# Reading an Interface, One Change at a Time

The target is a pyridoxamine 5'-phosphate oxidase family protein from Actinomycetes, and the sequence used here may be a single domain of it. Many members of this family bind flavin cofactors.

The site is mostly a face of β-strands. Greasy target residues such as L37, A41, V48, V50, P52 and L99 lie among charged ones: R39, R80 and R144 are positive, E84 and D86 negative. A nearby loop adds R17 and R18. A binder therefore has to bury oily surface and also answer charge.

The binder is a 93-residue miniprotein that meets this face mainly through helices 1, 3 and 4. Its structure in complex with the target is modelled, and each verdict on binding is a prediction drawn from such a modelled interface, not a laboratory measurement.

In each round, changes are made to the working design, the best found so far. They are carried forward only if predicted binding improves.

Target sequence: MTTSARTPDGTSPATDRRGLRVLDLEECLSRIGHAVLGRVAFLCDGDVVVLPVNHLVDGTTVAFRTTWGSKLQLAADGSRVAFEIDAHDPELSTGWSVLVQGVAHLVDDAETSQRLDERAAEPWVRLDTPSYWVDIRPDSISGREIIAPAPG

Starting binder, the first working design: GKLTAEEILDAAAKAEEEEIEFYEELGLEDEAEQYSSIGAVLLVAALDAALNGDEDDFDDLFDYEFDFRDAPPSGKPIDELYDEFEDYYDDFQ

Co-folded model of the target and the binder:
Amino acid sequence: MTTSARTPDGTSPATDRRGLRVLDLEECLSRIGHAVLGRVAFLCDGDVVVLPVNHLVDGTTVAFRTTWGSKLQLAADGSRVAFEIDAHDPELSTGWSVLVQGVAHLVDDAETSQRLDERAAEPWVRLDTPSYWVDIRPDSISGREIIAPAPG
Amino acid sequence: GKLTAEEILDAAAKAEEEEIEFYEELGLEDEAEQYSSIGAVLLVAALDAALNGDEDDFDDLFDYEFDFRDAPPSGKPIDELYDEFEDYYDDFQ
Repeated sequence: MTTSARTPDGTSPATDRRGLRVLDLEECLSRIGHAVLGRVAFLCDGDVVVLPVNHLVDGTTVAFRTTWGSKLQLAADGSRVAFEIDAHDPELSTGWSVLVQGVAHLVDDAETSQRLDERAAEPWVRLDTPSYWVDIRPDSISGREIIAPAPG
Repeated sequence: GKLTAEEILDAAAKAEEEEIEFYEELGLEDEAEQYSSIGAVLLVAALDAALNGDEDDFDDLFDYEFDFRDAPPSGKPIDELYDEFEDYYDDFQ
């Protein structure tokens, strides 16, 4: 890979060497915040587990509920996790993907839990057990987008 | 990363099964068709790279994802896509 030529004039959107548009932090967080569902991946007992979550963006963190005793609740002990959302439009031949990497913790602050509860739209269908908030404190947020070729 | 291509693909396939069930419970079956196992493959590979400190691997993984995602409707059986990923990922390692 070369780093030449594309960087510091500031006038064009950044692209990677393969022509994918590089999403900046603000675009990544906006895409995450507008998505309905995301995926979280983590290790549990030596196995990779991937689970869908209903998430929110809170500042730069990604937050979602989990239930007591779940694999995800157990991994929210500062373990490294990854979170991903993507979308594509096959009619326009465009798509994007956003990846978040960081560490997961149970939210143990009542003020934060209340703020997240007020923003959440609907609880999960499994309301017969206590739920907890998990947040991902990111150390990397990155994204890419393919733009449809111009018509004609 | 420490995972083989087969381990990544197996985890992604299991995730797809759980995602379909999750979306059905929420009444979002149409949205489930828009999420593909290729996105889960990206996610698992990214977790493996992060756990092993291979931070620069992500650019190539995005390139792989969009190379395969841009063929909709692909017409290819999912088994053929997984075989192609396995060959690609082994060369990537």

## Round 1: L47E/L51A

Problem: Both positions are on the binder's helix 3. L47 nestles against target residues A41, F42, V48, V81 and A82, while L51 rests on L43 and R80. Assume L47E/L51A were introduced. Is binding to the target predicted to drop?

Solution: Yes, it is predicted to drop by a large margin, so the working design stays as it is. Neither new side chain can be placed reliably in the model. A likely reason is that glutamate puts a charge into an oily pocket, though the pair doesn't separate its effect from the loss of L51's bulk.

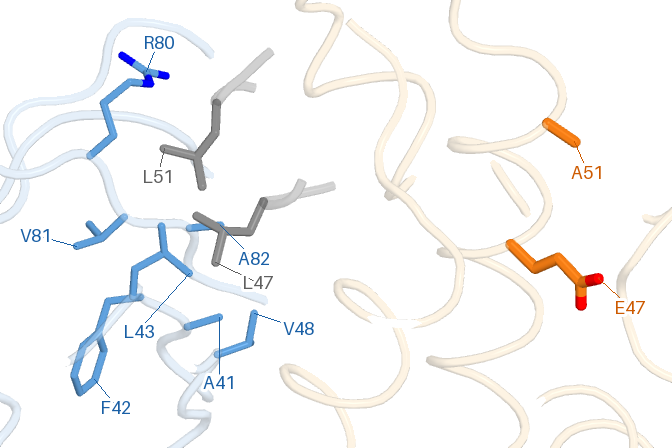
L47E and L51A laid onto the earlier design's pose, near target residues A41, F42, L43, V48, R80, V81 and A82; the old side chains are gray, the new ones orange and the target's residues blue. Dashes in these pictures mark polar contacts in a single prediction; a bond that most other predictions lack is treated as absent in the text.

## Round 2: A46S/E65T

Problem: On helix 3, A46 touches target L99, and its backbone hydrogen-bonds to Q101. On helix 4, E65 hydrogen-bonds to S97 but sits near the like charges of E84 and D86. Should A46S/E65T be considered a gain-of-binding variant?

Solution: No, binding is predicted to be neutral, and the working design is kept. S46 retains the backbone bond to Q101 but loses L99, and T65 has no lasting contact. Elsewhere, the binder's R69 lets go of H88 while Q34 picks it up. Removing E65's repulsion may offset its lost hydrogen bond.

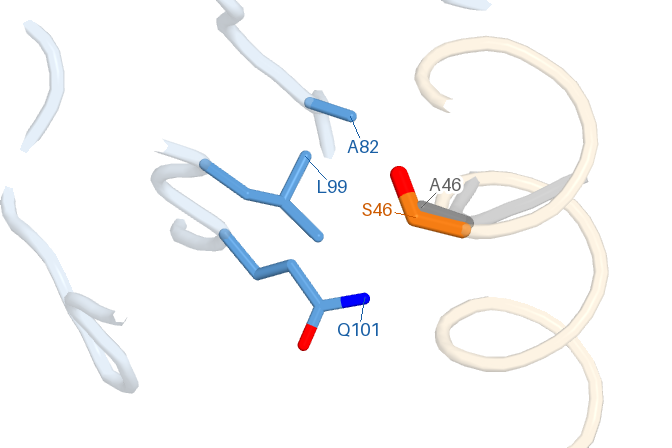
The A46S change beside target residues A82, L99 and Q101.

## Round 3: L47T/D70I

Problem: L47 is again the helix 3 leucine set among A41, F42, V48, V81 and A82. D70, in the loop after helix 4, has no lasting contact with the target. Would swapping the working design for the L47T/D70I variant improve our hit against the target?

Solution: No, it is predicted to be a lateral change, and it isn't adopted. T47 keeps only A41 and V48, and I70 still finds no partner. The binder's D59 also loses its salt bridge with R144. Threonine is smaller than leucine but uncharged, which may be why this pocket tolerates it.

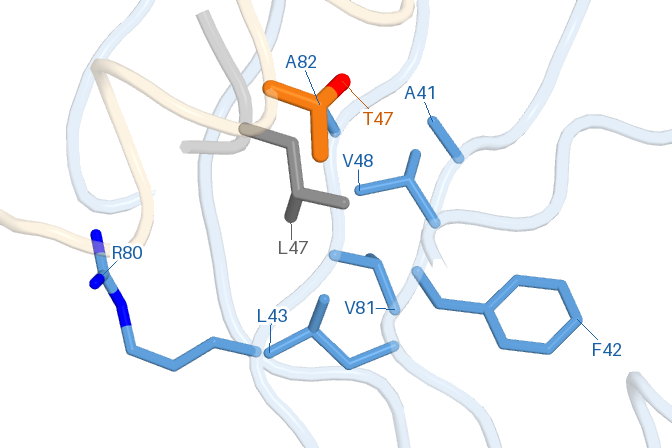
The L47T change among target residues A41, F42, L43, V48, R80, V81 and A82.

## Round 4: F22L

Problem: F22, on helix 1, lays its aromatic ring against target residues L37 and P52. If F22L were the only difference from the working design, would predicted binding remain the same?

Solution: Yes, it is predicted to remain about the same, so F22 stays. L22 still meets P52 but gives up L37, and the binder's L43 loses V40. Leucine is smaller than phenylalanine yet still oily, which probably preserves enough of the contact.

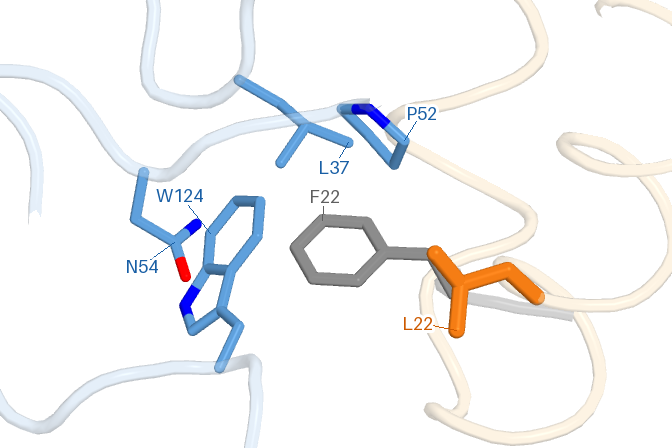
The F22L change near target residues L37, P52, N54 and W124.

## Round 5: E25V

Problem: E25 sits further along helix 1, where it makes only light contact with target R126. Is predicted binding to the target preserved, improved, or reduced following E25V?

Solution: Reduced, according to the prediction, and the change is dropped. V25 has no lasting contact with the target, and the binder's R69 no longer rests against H88. Valine can't offer the negative charge that glutamate holds near R126, which may explain part of the loss.

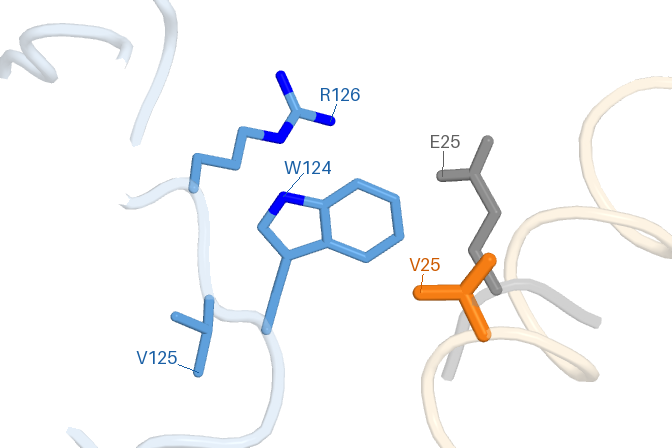
The E25V change near target residues W124, V125 and R126.

## Round 6: A15P/D70V

Problem: A15 lies within helix 1 and touches target V50. D70, in the loop after helix 4, still has no lasting partner. Assume A15P/D70V were introduced. Is binding to the target predicted to drop?

Solution: Yes, it is predicted to drop, and the working design stands. The model can't place either new residue reliably. Proline fits poorly inside a helix, so A15P is the likelier culprit, but the two changes were not tested apart.

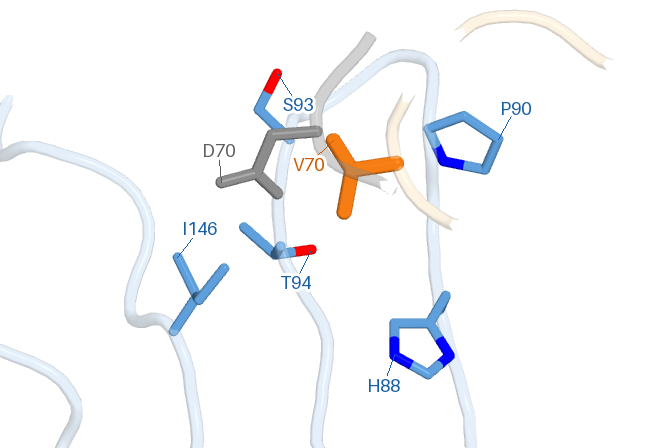
The D70V change near target residues H88, P90, S93, T94 and I146.

## Round 7: Y23F/F66Y

Problem: Y23, on helix 1, touches target L37. F66, on helix 4, is far more embedded, meeting L20, G95, W96, S97, R144 and I146. Should Y23F/F66Y be considered a gain-of-binding variant?

Solution: No, binding is predicted to be neutral, and neither change is kept. F23 holds L37 and adds W124, whereas Y66 shrinks its reach to R18 and L20. The binder's R69 gains I146. Both swaps keep an aromatic ring, which may be why the total hardly moves.

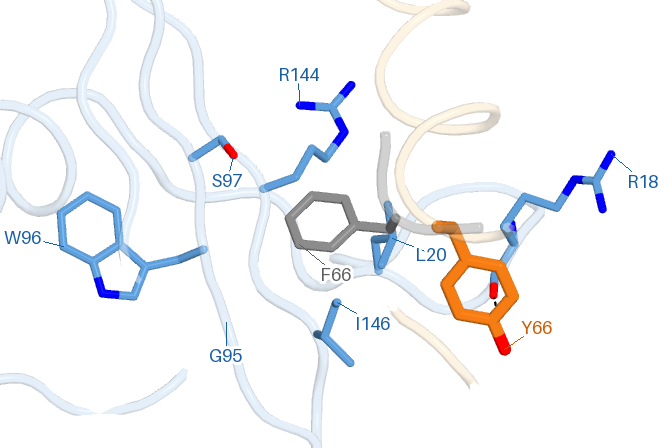
The F66Y change among target residues R18, L20, G95, W96, S97, R144 and I146.

## Round 8: D59E

Problem: D59, on helix 4, forms a salt bridge with target R144. Would swapping the working design for the D59E variant improve our hit against the target?

Solution: No, it is predicted to be a lateral change, so D59 remains. E59 forms the same salt bridge, although the binder's R69 loses its contacts with H88. Aspartate and glutamate carry the same charge, and here that seems to matter more than the extra length.

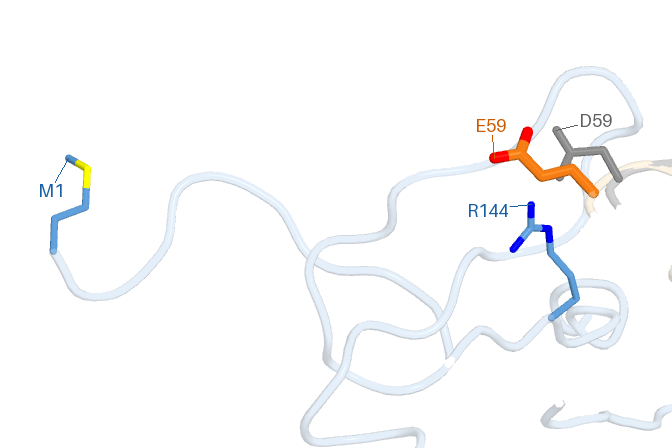
The D59E change near target residues M1 and R144.

## Round 9: E18D

Problem: E18, on helix 1, lightly brushes target residues V50, L51 and P52. If E18D were the only difference from the working design, would predicted binding remain the same?

Solution: Yes, it is predicted to remain about the same, and E18 is retained. D18 reaches only V50. Elsewhere, the binder's E55 gains a salt bridge with R80, but D59 ends up near the like charge of D16 and L47 loses A82. A shorter side chain of the same charge, at a spot with little contact, would be expected to change little.

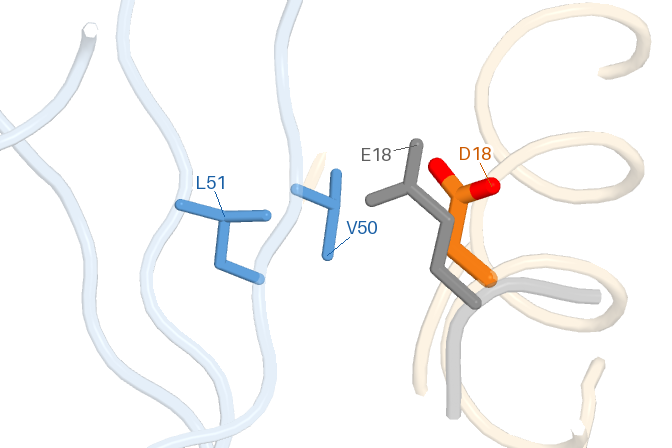
The E18D change near target residues V50 and L51.

## Round 10: L43V

Problem: L43, on helix 3, is in the thick of the interface, touching target residues R39, V40, A41, A82, F83 and E84. Is predicted binding to the target preserved, improved, or reduced following L43V?

Solution: Improved, and by a large predicted margin, so L43V joins the working design. V43 keeps every one of those neighbors except V40 and adds V50. Other contacts are lost, among them the backbone hydrogen bond from the binder's S36 to R39. A smaller oily side chain may simply fit better here, but the contacts alone don't explain so large a gain.

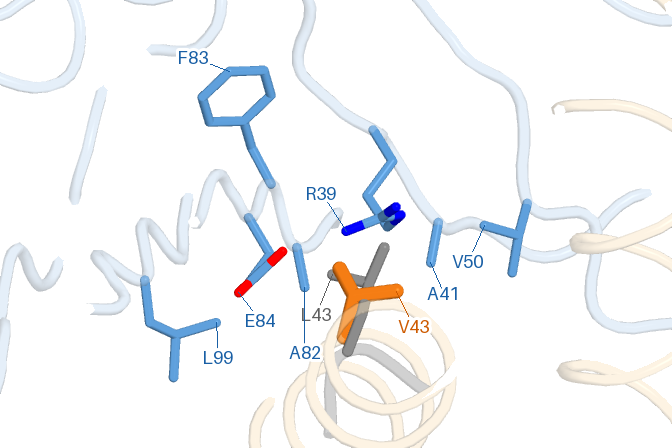
The L43V change among target residues R39, A41, V50, A82, F83, E84 and L99.

## Round 11: L3V

Problem: The working design now carries V43. L3, in the loop near the start of the binder, only grazes target V48. Assume L3V were introduced. Is binding to the target predicted to drop?

Solution: No, it is predicted to stay about level, and L3 is kept. V3 loses its slight touch, while the binder's E18 gains L51 and F66 gains H88. Having had so little contact to begin with, this position probably has little to lose.

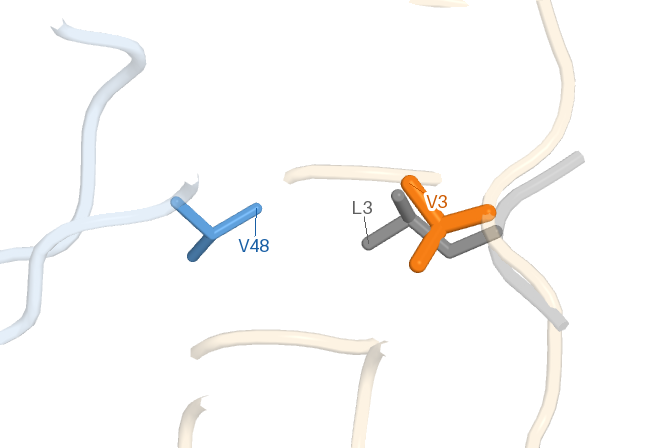
The L3V change near target residue V48.

## Round 12: A11W/A40G

Problem: A11, on helix 1, sits against target V48. A40, on helix 3, lightly touches R39. Should A11W/A40G be considered a gain-of-binding variant?

Solution: No, it is predicted to lose binding, and the working design is unchanged. W11 covers both D47 and V48, and G40 still grazes R39, but the binder's F22 trades L37 for V125. Tryptophan may be too bulky where alanine fits closely, though the glycine could also contribute.

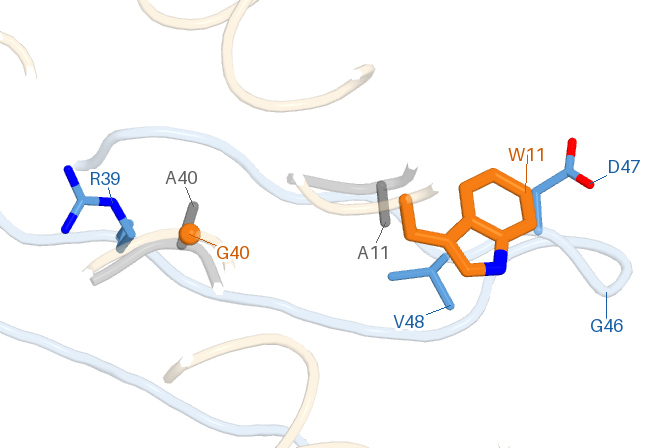
The A11W and A40G changes near target residues R39, G46, D47 and V48.

## Round 13: L42F/F58I

Problem: L42, on helix 3, leans on target E84. F58, on helix 4, touches Q101. Would swapping the working design for the L42F/F58I variant improve our hit against the target?

Solution: Yes, it is predicted to be an improvement, and both changes are carried forward. F42 keeps E84 and adds L99, while I58 exchanges Q101 for L99. The binder's R69 also regains a hydrogen bond to H88. Two oily side chains now meet an oily target residue, a plausible source of the gain, but credit can't be divided between them.

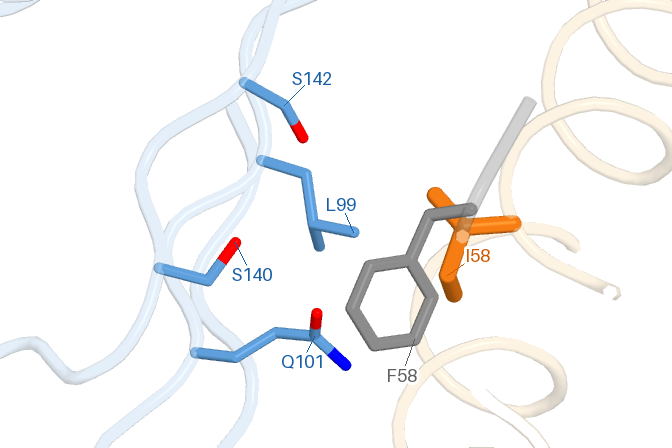
The F58I change near target residues L99, Q101, S140 and S142.

## Round 14: E19Y/D60E

Problem: E19, on helix 1, touches target P52 and R39 and forms a salt bridge with R39. D60, on helix 4, has its own salt bridge with R17. If E19Y/D60E were the only difference from the working design, would predicted binding remain the same?

Solution: No, it is predicted to decrease, and both original residues stay. Y19 keeps P52 but loses R39, and E60 makes no lasting contact despite its unchanged charge. The loss of two salt bridges is a reasonable explanation, with each change's share unknown.

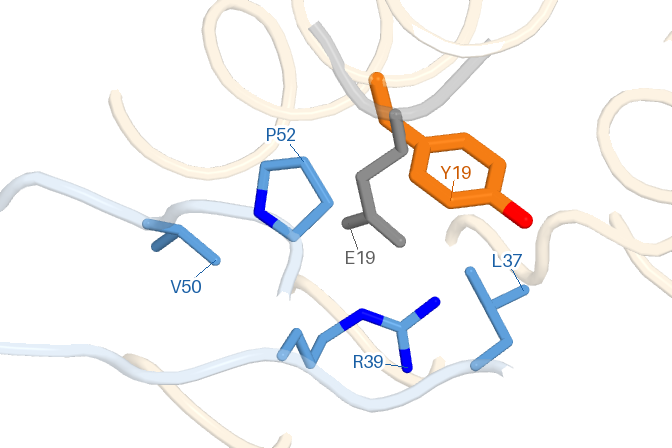
The E19Y change near target residues L37, R39, V50 and P52.

## Round 15: E19L

Problem: Here E19 changes alone, with the same starting contacts: P52, and R39 through both packing and a salt bridge. Is predicted binding to the target preserved, improved, or reduced following E19L?

Solution: Reduced, and by a large predicted margin, so E19 is kept. L19 still rests on P52 but no longer meets R39. The binder's F22 also loses L37 and V53, although Y35 gains contact with R39. An oily side chain can't pair with arginine's positive charge, which probably accounts for much of the drop.

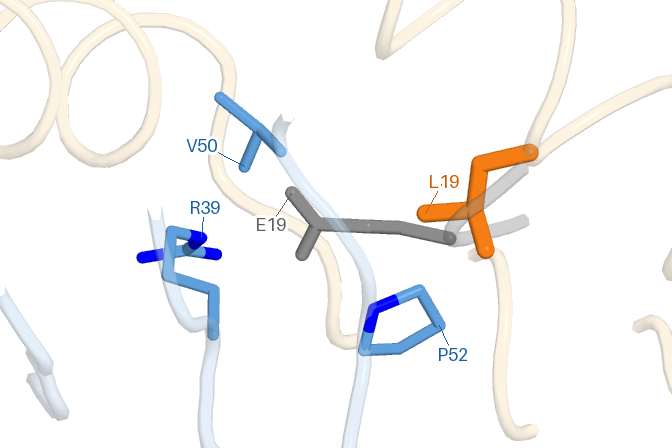
The E19L change near target residues R39, V50 and P52.

## Round 16: A50T/D70N

Problem: A50, on helix 3, lightly touches target residues R80 and Q101. D70, in the loop after helix 4, grazes I146. Assume A50T/D70N were introduced. Is binding to the target predicted to drop?

Solution: No, it is predicted to rise, and both changes enter the working design. T50 hydrogen-bonds to Q101, and the backbone of N70 hydrogen-bonds to S93. The binder's F66 also gains E145. Threonine brings a polar group that alanine lacks, which may help, but the two changes share the credit.

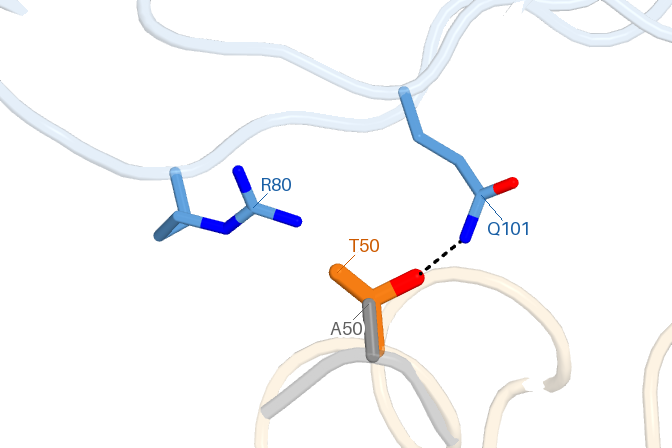
The A50T change near target residues R80 and Q101.

## Round 17: Y35S

Problem: Y35, in the loop before helix 3, now makes only light contact with target R39. Should Y35S be considered a gain-of-binding variant?

Solution: No, it is predicted to lose binding, and Y35 stays. S35 has no lasting contact, and the binder's L51 lets go of R80. Serine lacks tyrosine's large aromatic ring, but so light a contact doesn't fully explain the result.

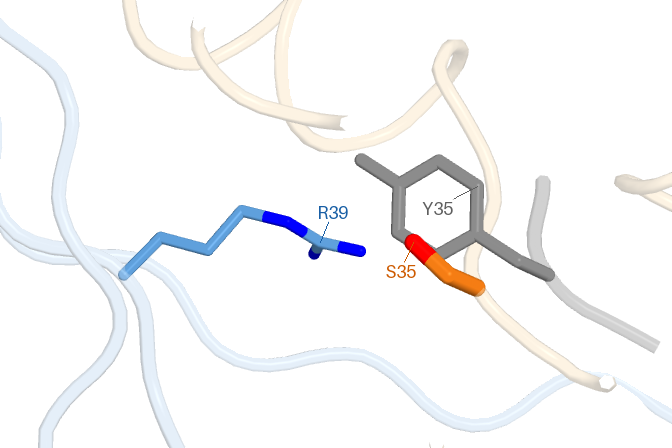
The Y35S change near target residue R39.

## The final design

The best design overall is the one that emerges from round 16. It differs from the start by L42F, L43V, A50T, F58I and D70N, and its predicted binding is far better.

Final binder: GKLTAEEILDAAAKAEEEEIEFYEELGLEDEAEQYSSIGAVFVVAALDATLNGDEDDIDDLFDYEFDFRNAPPSGKPIDELYDEFEDYYDDFQ

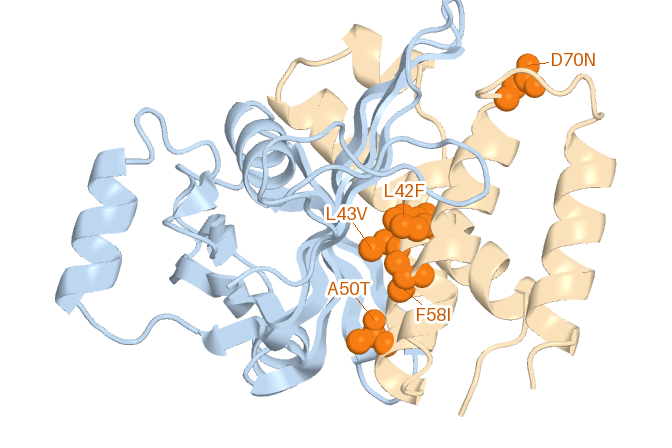
The whole final complex, with the target pale blue, the binder pale orange and the side chains that differ from the start shown as orange spheres.

## What this target wants from a binder

The predictions favor an oily center on helix 3. Position 43 gives the clearest lesson: valine is strongly preferred to leucine among R39, A41, V50, A82, F83 and E84. Position 47 suits leucine and seems to tolerate threonine, but glutamate is best avoided, with the caution that both were tested in pairs. Phenylalanine at 42 and isoleucine at 58 are favored together, both meeting L99.

Around this center, acids should face the target's arginines. E19 opposite R39 is the firmest case, since leucine alone costs a great deal of predicted binding. D59 pairs with R144, and glutamate serves equally well there. D60 pairs with R17, and E25 is worth keeping near R126.

Helix 1 appears to want small residues at 11 and 15, where tryptophan and proline each featured in a losing pair. Aromatic residues suit 22, 23 and 66, though leucine is tolerated at 22, and tyrosine is favored over serine at 35. At the edge, threonine at 50 and asparagine at 70 are favored as a pair.